Researcher: How can a binder cover a hydrophobic patch while accommodating the charged side chains around it? That is the problem posed by this site on a methyl-accepting chemotaxis protein from Alphaproteobacteria.

The target sequence is: MIETLFASMEIPEACLLDKPVYKKMFLDNAELDQTDKKALSEDVDRIRWRYTLKPETINIRPFQDDTHDYPEVAILSIELSTSKRARRIAAFMHRAIPYPLILVFEHEGKLSIVVAEKRINQADKSKMVILDRWQTEWFDPRRANASISAFLDAIALHRLPGTNFYALYEAFQAQIIQLVSSERTGAFAPVQIEASKAHAEALKEIDRLEREIAELKSTLKGERQMGRKITLNSQIRARKDAILALEARLQLND

The starting minibinder, 94 residues long, is: MSEEERELVRLLFKAAVLLLQKRPFSPELKEQLREFIRKRGDPSGRIVLYKLVRNTEDSMDKETRISIAKSAADQIAKYDPETAEELRKKIEEQ

Computed backbone of the complex, before any changes:
């Protein structure tokens, strides 16, 4: 199942690592709160470091400047007993590994891929700041619909820019963003980096508006005054209209 | 223990002690650590090496310095338990 994903990526054999990673690594290397520790203990069955993309194994140069350090890319697989706290687990795993990382969650025969843009913390350069984190919906790569099939074709590493690891990771992240976008638009289409960034901003705003709608619906459920119900419904409708406009922006592929 | 492993132990110990002392890493030490990052396949060792390389600025707080030094001691212990214990004693002196 996960091997189908890795085969689609066409990762050079020299990049294969396939080593177990024990939960203690995250306990020691991330500042986990009590909920994080519970999620790590109860929800995570198995962690493996599947691949390391290094200059020596894939012939791609590191990238380093004042705010970025992209010396390599790690690919980890995480078997989950439940997907309930997957977003929380992704957050602390990205914090614990201080360089570019692709996480692949496995749960009940499906995958979810998580990427994160990381920058050097200027106040404390020993730390990384996670700017954006993108996670796909759960999919079975062996039963791919048209969007998943197009995504799997687009992530073959030889098709992505190989100038350096920052370019490679940014292009991979763009494919993730397009797959996430396709869940709203109905079709996956690869786009240039600038269009992908615009789609990312639209998706973040849609996410915010959906949370606001959920809050308004919860308030509406308990409201008894008809005048206030009318106001709440109007606010919901306005936010739904804004979402439709943002979704139209996801159709722009240039 | 191989020649490469002896050199790794030496570098980890030196870097951890400098970190605890809030002393900067020389450009040569940084490059030696980066070379081991490029060569190493073990997951936890790579994370410790990255944290050491990035902690060459004097901006890091004491708890973080101690945490990284402890991780370095754990890595050293895989090859040289006696040197790891020496580092752990230095950490306790903090």
């Amino acid at each position: 199942m996960i091997e189908t994903l890795f085969a689609s990526m066409e990762i050079p054999e020299a990049c294969l690592l396939d080593k177990p990673v024990y939960k203690k690594m995250f306990l020691d290397n991330a500042e986990l709160d009590q909920t994080d520790k519970k999620a790590l203990s109860e929800d995570v069955d198995r962690i493996r470091w599947r691949y390391t993309l290094k200059p020596e194994t894939i012939n791609i140069r590191p990238f380093q400047d004042d705010t970025h350090d992209y010396p390599e890319v790690a690919i980890l697989s995480i078997e989950l007993s439940t997907s309930k706290r997957a977003r929380r687990i992704a957050a602390f795993m990205h914090r614990a590994i201080p360089y570019p990382l692709i996480l692949v969650f496995e749960h009940e025969g499906k995958l979810s891929i998580v990427v994160a843009e990381k920058r050097i913390n200027q106040a404390d350069k020993s730390k990384m700041v996670i700017l954006d984190r993108w996670q796909t919906e759960w999919f079975d790569p062996r039963r791919a619909n048209a969007s998943i099939s197009a995504f799997l074709d687009a992530i073959a590493l030889h098709r992505l820019p190989g100038t350096n690891f920052y370019a490679l990771y940014e292009a991979f992240q763009a494919q993730i963003i397009q797959l996430v976008s396709s869940e709203r638009t109905g079709a996956f289409a690869p786009v240039q980096i600038e269009a992908s960034k615009a789609h990312a901003e639209a998706l973040k705003e849609i996410d915010r508006l959906e949370r606001e709608i959920a809050e308004l619906k919860s308030t509406l459920k308990g409201e008894r005054q008809m005048g206030r119900k009318i106001t709440l419904n109007s606010q919901i409708r306005a936010r739904k209209d804004a979402i439709l406009a943002l979704e139209a922006r996801l159709q722009l592929n240039d | 223990m191989s020649e490469e492993e002896r050199e790794l132990v030496r570098l980890l110990f030196k870097a951890a002690v400098l970190l605890l002392q809030k002393r900067p890493f020389s450009p040569e030490l940084k490059e030696q650590l980066r070379e081991f990052i490029r060569k190493r396949g073990d997951p936890s060792g790579r994370i410790v090496l990255y944290k050491l390389v990035r902690n060459t600025e004097d901006s890091m707080d004491k708890e973080t310095r101690i945490s990284i030094a402890k991780s370095a001691a754990d890595q050293i212990a895989k090859y040289d338990p006696e040197t790891a214990e020496e580092l752990r004693k230095k950490i306790e002196e903090q």

Modeller: Each trial tests swaps in the binder against the current lead, the best design so far. All structures and binding effects are computed, and none has been checked by experiment.

Researcher: True or false: R38H with T64S would boost affinity.

Modeller: True, predicted affinity rises, and both carry forward. On binder helix 2, H38 loses arginine's backbone hydrogen bond to target K54 but hydrogen-bonds to target E56. On helix 4, S64 hydrogen-bonds to target D124, where threonine only grazes target S126 and K127. This trial cannot separate their contributions.

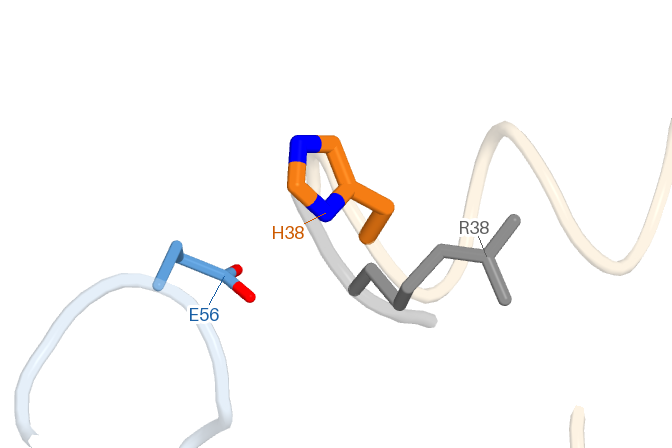
R38H beside target E56, with the old side chain gray, the new one orange and the target blue. Each close-up shows one of several predicted models, with close polar atoms joined by dashes; the discussion ignores those that don't recur across predictions.

Researcher: Would R54V help or hurt the interaction?

Modeller: Hurt, badly, in the prediction. R54, on binder helix 3, forms a salt bridge with target D69 and a hydrogen bond to the target's P98 backbone. Valine's side chain can supply neither, and the variant has no reliable modelled placement.

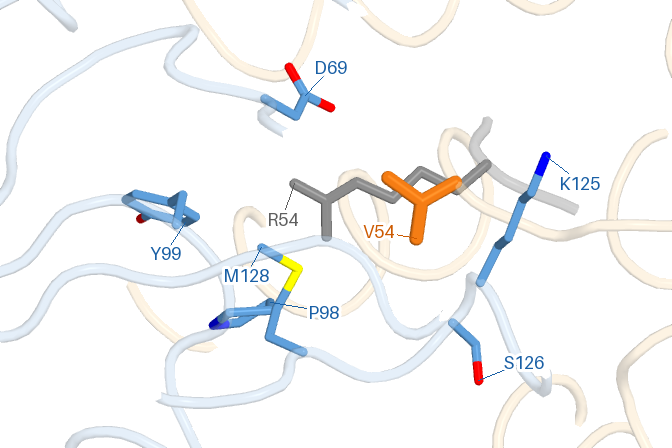
R54V near target D69, P98 and K125.

Researcher: Should P43V be avoided?

Modeller: No, it boosts predicted binding and joins the current lead. On binder helix 3, proline meets only target W49, whereas valine also reaches target V21, M25 and I97. Binder R46 gains packing too. Fuller coverage of the hydrophobic patch probably explains the gain.

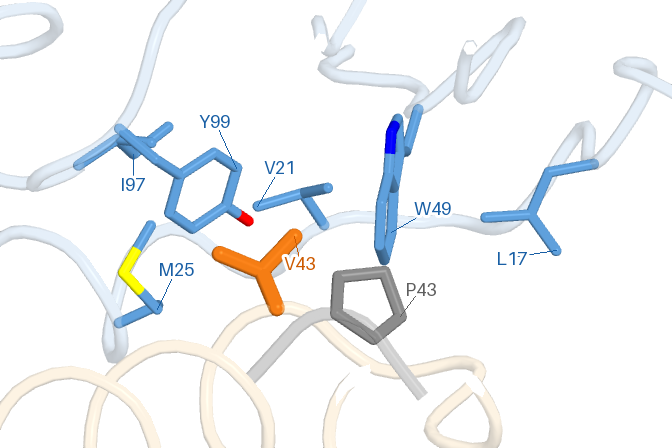
P43V among target V21, M25, W49 and I97.

Researcher: True or false: N55E would strengthen binding.

Modeller: False; computed affinity goes down. Neither side chain at this binder loop position keeps a steady hold on the target. Elsewhere, binder H38 regains a hydrogen bond while binder R46 loses some packing, so the contacts give no clear explanation.

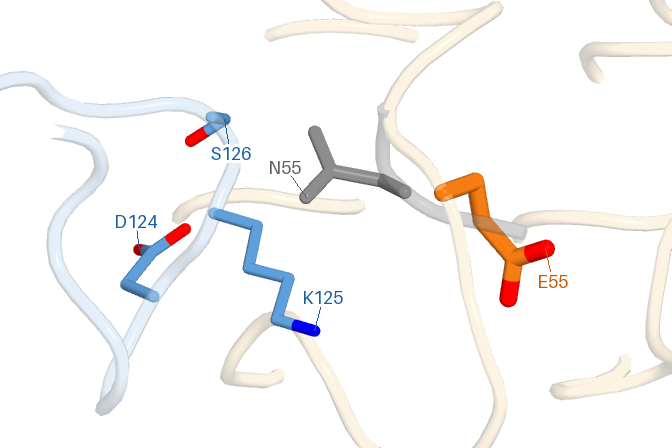
N55E with target D124, K125 and S126.

Researcher: Would I47S with E57R help or hurt?

Modeller: Hurt, according to the model. I47, on binder helix 3, rests against target M25, N29, I97 and P98, and small, polar serine retains only P98. Binder loop position 57 makes no lasting contact either way. Lost hydrophobic packing is the likely cause, though neither swap is tested alone.

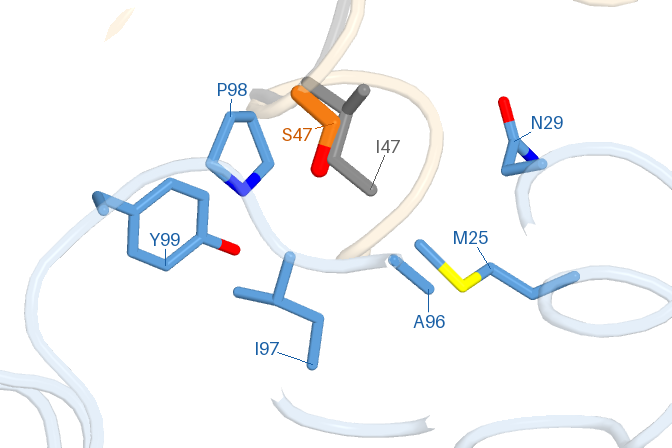
I47S facing target M25, N29, I97 and P98.

Researcher: Should K51Q be avoided?

Modeller: Yes, predicted binding drops sharply, leaving no dependable pose. K51, on binder helix 3, lies against target S126. Glutamine is shorter and uncharged, so reach or charge may matter, but that contact hardly explains so large a loss.

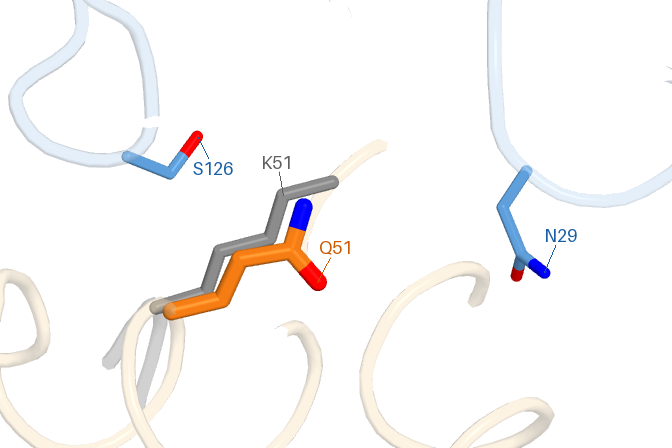
K51Q near target N29 and S126.

Researcher: True or false: R34P would raise affinity.

Modeller: False; expected affinity falls steeply, and the binder's placement becomes uncertain. Binder R34 only brushes target Q64 and D69, but it sits in helix 2. Proline lacks the backbone hydrogen used in helical bonding and may distort that helix.

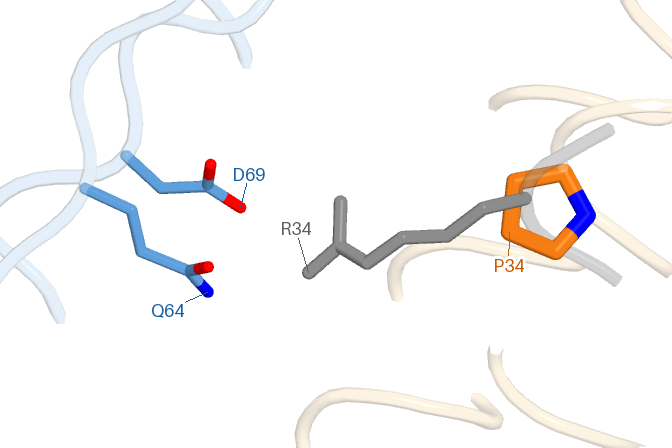
R34P laid onto the earlier design's pose, near target Q64 and D69.

Researcher: Would D42A help or hurt?

Modeller: Hurt, greatly, with no convincing complex predicted. Binder D42 scarcely meets target W49, so direct contact explains little. It lies in the loop just before helix 3, where aspartate might cap the helix in a way alanine cannot.

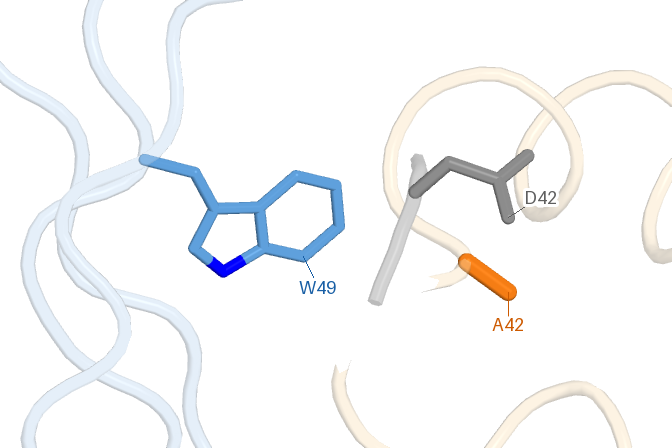
D42A beside target W49.

Researcher: Should R54K with S59A be avoided?

Modeller: Yes, modelled binding is far weaker, with no trustworthy pose. Lysine keeps the charge but lacks arginine's branched tip, which may be needed to hold target D69 and the P98 backbone together. Binder loop residue S59 only skims target A123, D124 and K125, yet its swap could share the blame.

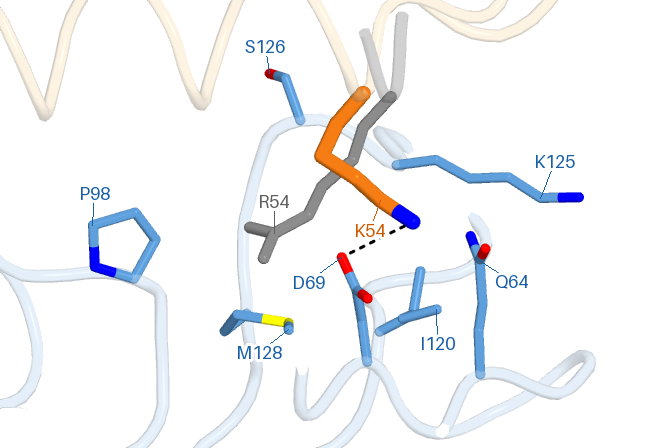
R54K near target D69, P98 and K125.

Researcher: True or false: G41E would improve affinity.

Modeller: True, predicted affinity goes up, and the swap is kept. Glycine in this binder loop hardly reaches the target. Glutamate lies against target L17 and K19 and forms a salt bridge with that lysine, plausibly adding an anchor beside the hydrophobic patch.

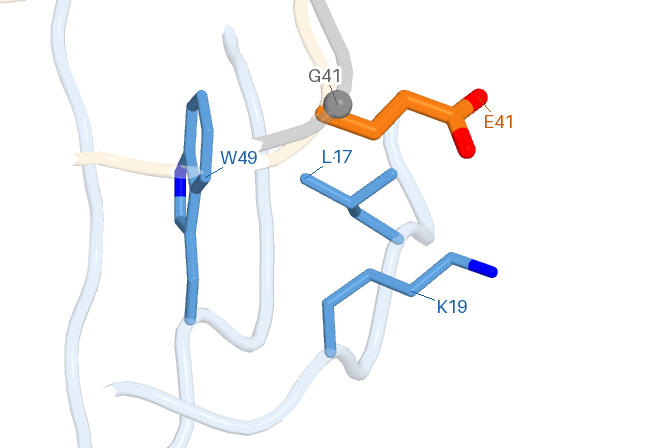
G41E with target L17, K19 and W49.

Researcher: Would D42R help or hurt?

Modeller: Hurt, by a wide computed margin. In place of aspartate's glancing contact with target W49, arginine touches target P20 and hydrogen-bonds to its backbone. Since alanine also fares badly here, the new contacts probably cannot replace aspartate's support of the binder's own shape.

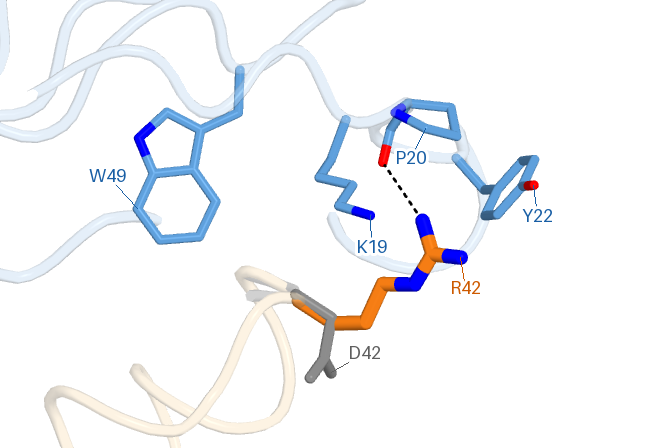
D42R near target K19, P20, Y22 and W49.

Researcher: Should Y50H be avoided?

Modeller: No, it improves predicted binding and enters the current lead. On binder helix 3, histidine preserves tyrosine's packing with target P71 and Y99 and its hydrogen bond to target E72, while no longer pressing against that glutamate. Binder K51 and S64 gain contacts with target P98 and S126, respectively, so the smaller ring may let the binder settle better.

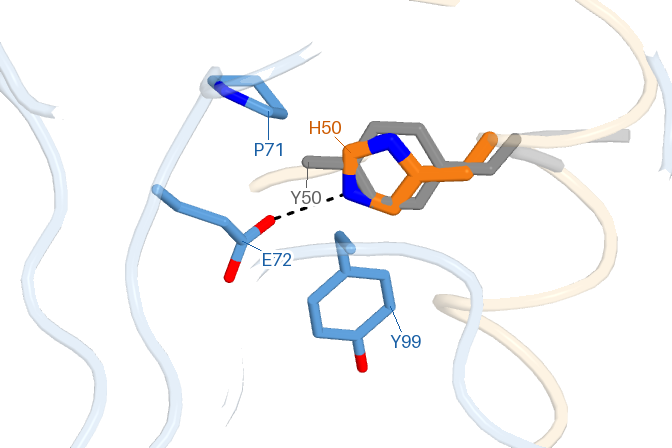
Y50H beside target P71, E72 and Y99.

Researcher: True or false: I47F would boost affinity.

Modeller: False; modelled affinity plunges, and no credible pose remains. Binder I47 already fits against target M25, N29, I97 and P98. Phenylalanine is also hydrophobic, but its rigid ring is probably too bulky for that space.

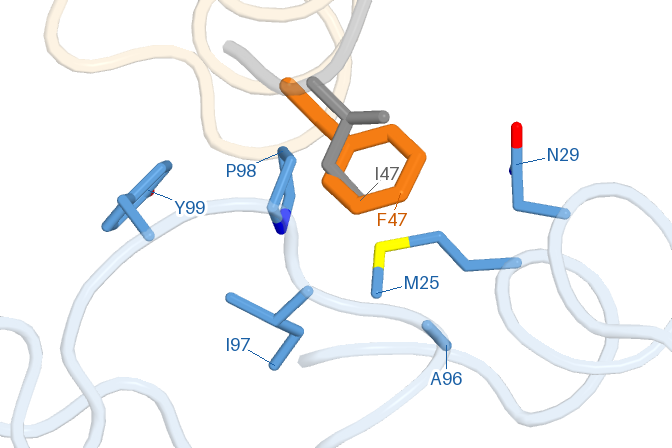
I47F facing target M25, N29, I97 and P98.

Researcher: Would H38R help or hurt?

Modeller: Hurt, the prediction says. Both residues make a backbone hydrogen bond to target K54 here. Arginine adds a salt bridge with target E56 but gives up histidine's packing against target K54 and P55. With binder S64 retained, this isolates a benefit from histidine, perhaps because fit outweighs charge.

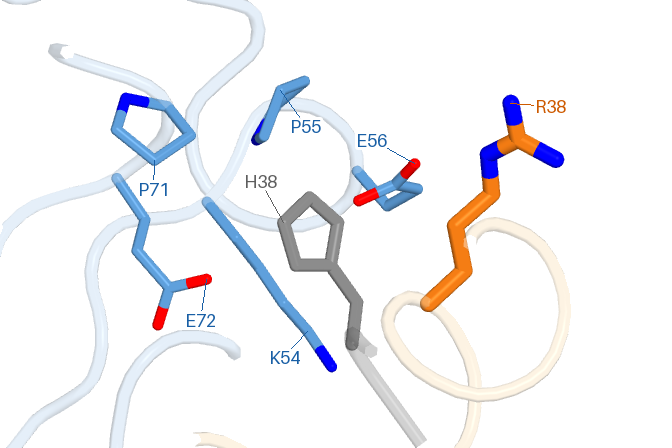
H38R near target K54, P55 and E56.

Researcher: Should I37L be avoided?

Modeller: Yes, expected binding drops. Either side chain on binder helix 2 just grazes target E72. With leucine, however, binder H38 loses its packing against target K54 and P55, and binder R46 loses a hydrogen bond to target T52. Isoleucine may help position those residues.

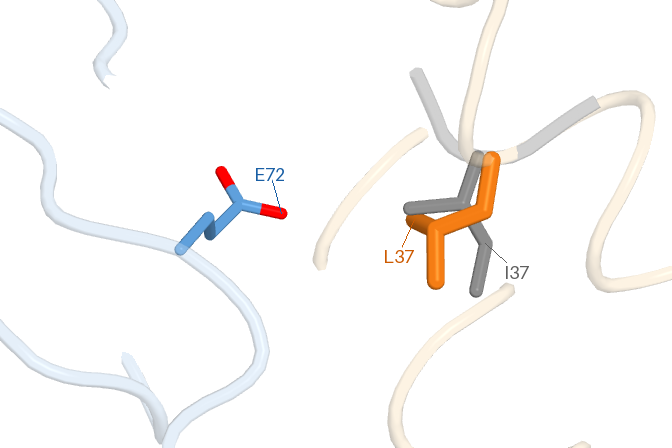
I37L beside target E72.

Researcher: True or false: S59H would tighten binding.

Modeller: False; predicted affinity stays about level, so the current lead keeps serine. Both loop residues rest against target K125 and share a backbone-to-backbone hydrogen bond with it, which probably depends little on the side chain.

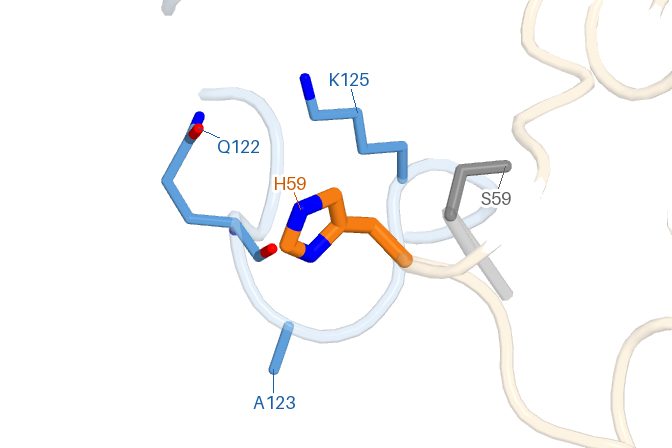
S59H with target Q122, A123 and K125.

Researcher: Would E41I help or hurt?

Modeller: Hurt; computed binding weakens. Isoleucine in this binder loop loses the salt bridge to target K19 and the packing against target L17 and K19. Glutamate outperforms both glycine and isoleucine, suggesting that reach and negative charge matter more than bulk.

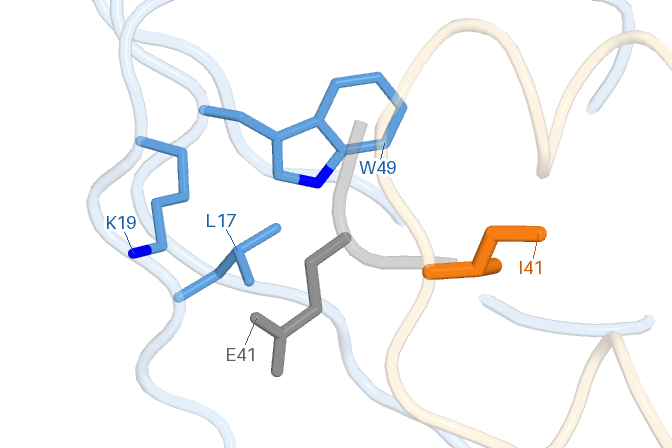
E41I near target L17, K19 and W49.

Researcher: Which design ranks best overall?

Modeller: The one carrying R38H, G41E, P43V, Y50H and T64S. It is predicted to bind far better than the start, with a confidently modelled interface.

Its sequence is: MSEEERELVRLLFKAAVLLLQKRPFSPELKEQLREFIHKREDVSGRIVLHKLVRNTEDSMDKESRISIAKSAADQIAKYDPETAEELRKKIEEQ

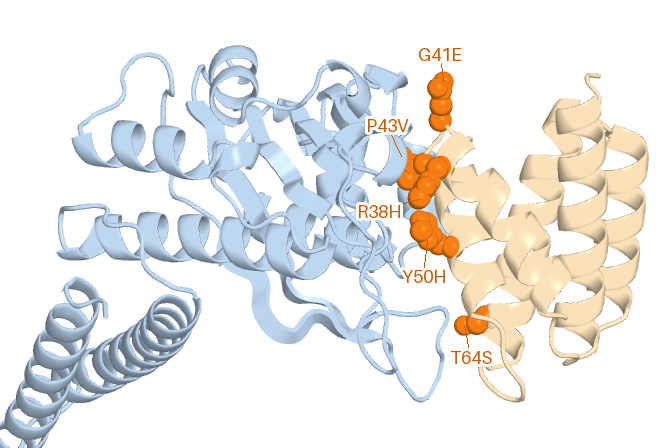
The final complex, with the target pale blue, the binder pale orange and side chains that differ from the start as orange spheres.

Researcher: What does this target want from a binder?

Modeller: The predictions favor medium-sized, branched hydrophobic side chains on helix 3, with binder V43 and I47 covering the target patch of V21, M25, W49, I97 and P98. Around it, they favor matched polar partners: binder E41 for target K19, binder R54 for target D69 and the P98 backbone, binder H38 for target E56, and binder R46 and H50 for target E72. Binder S64 adds hydrogen bonds, though its separate value is untested.

They also favor keeping binder I37, D42, K51 and N55, whose importance is poorly explained by their direct contacts. They argue against proline at binder position 34, an aromatic ring or probably a small polar residue at 47, isoleucine in place of the acid at 41, and shortening the arginine at 54.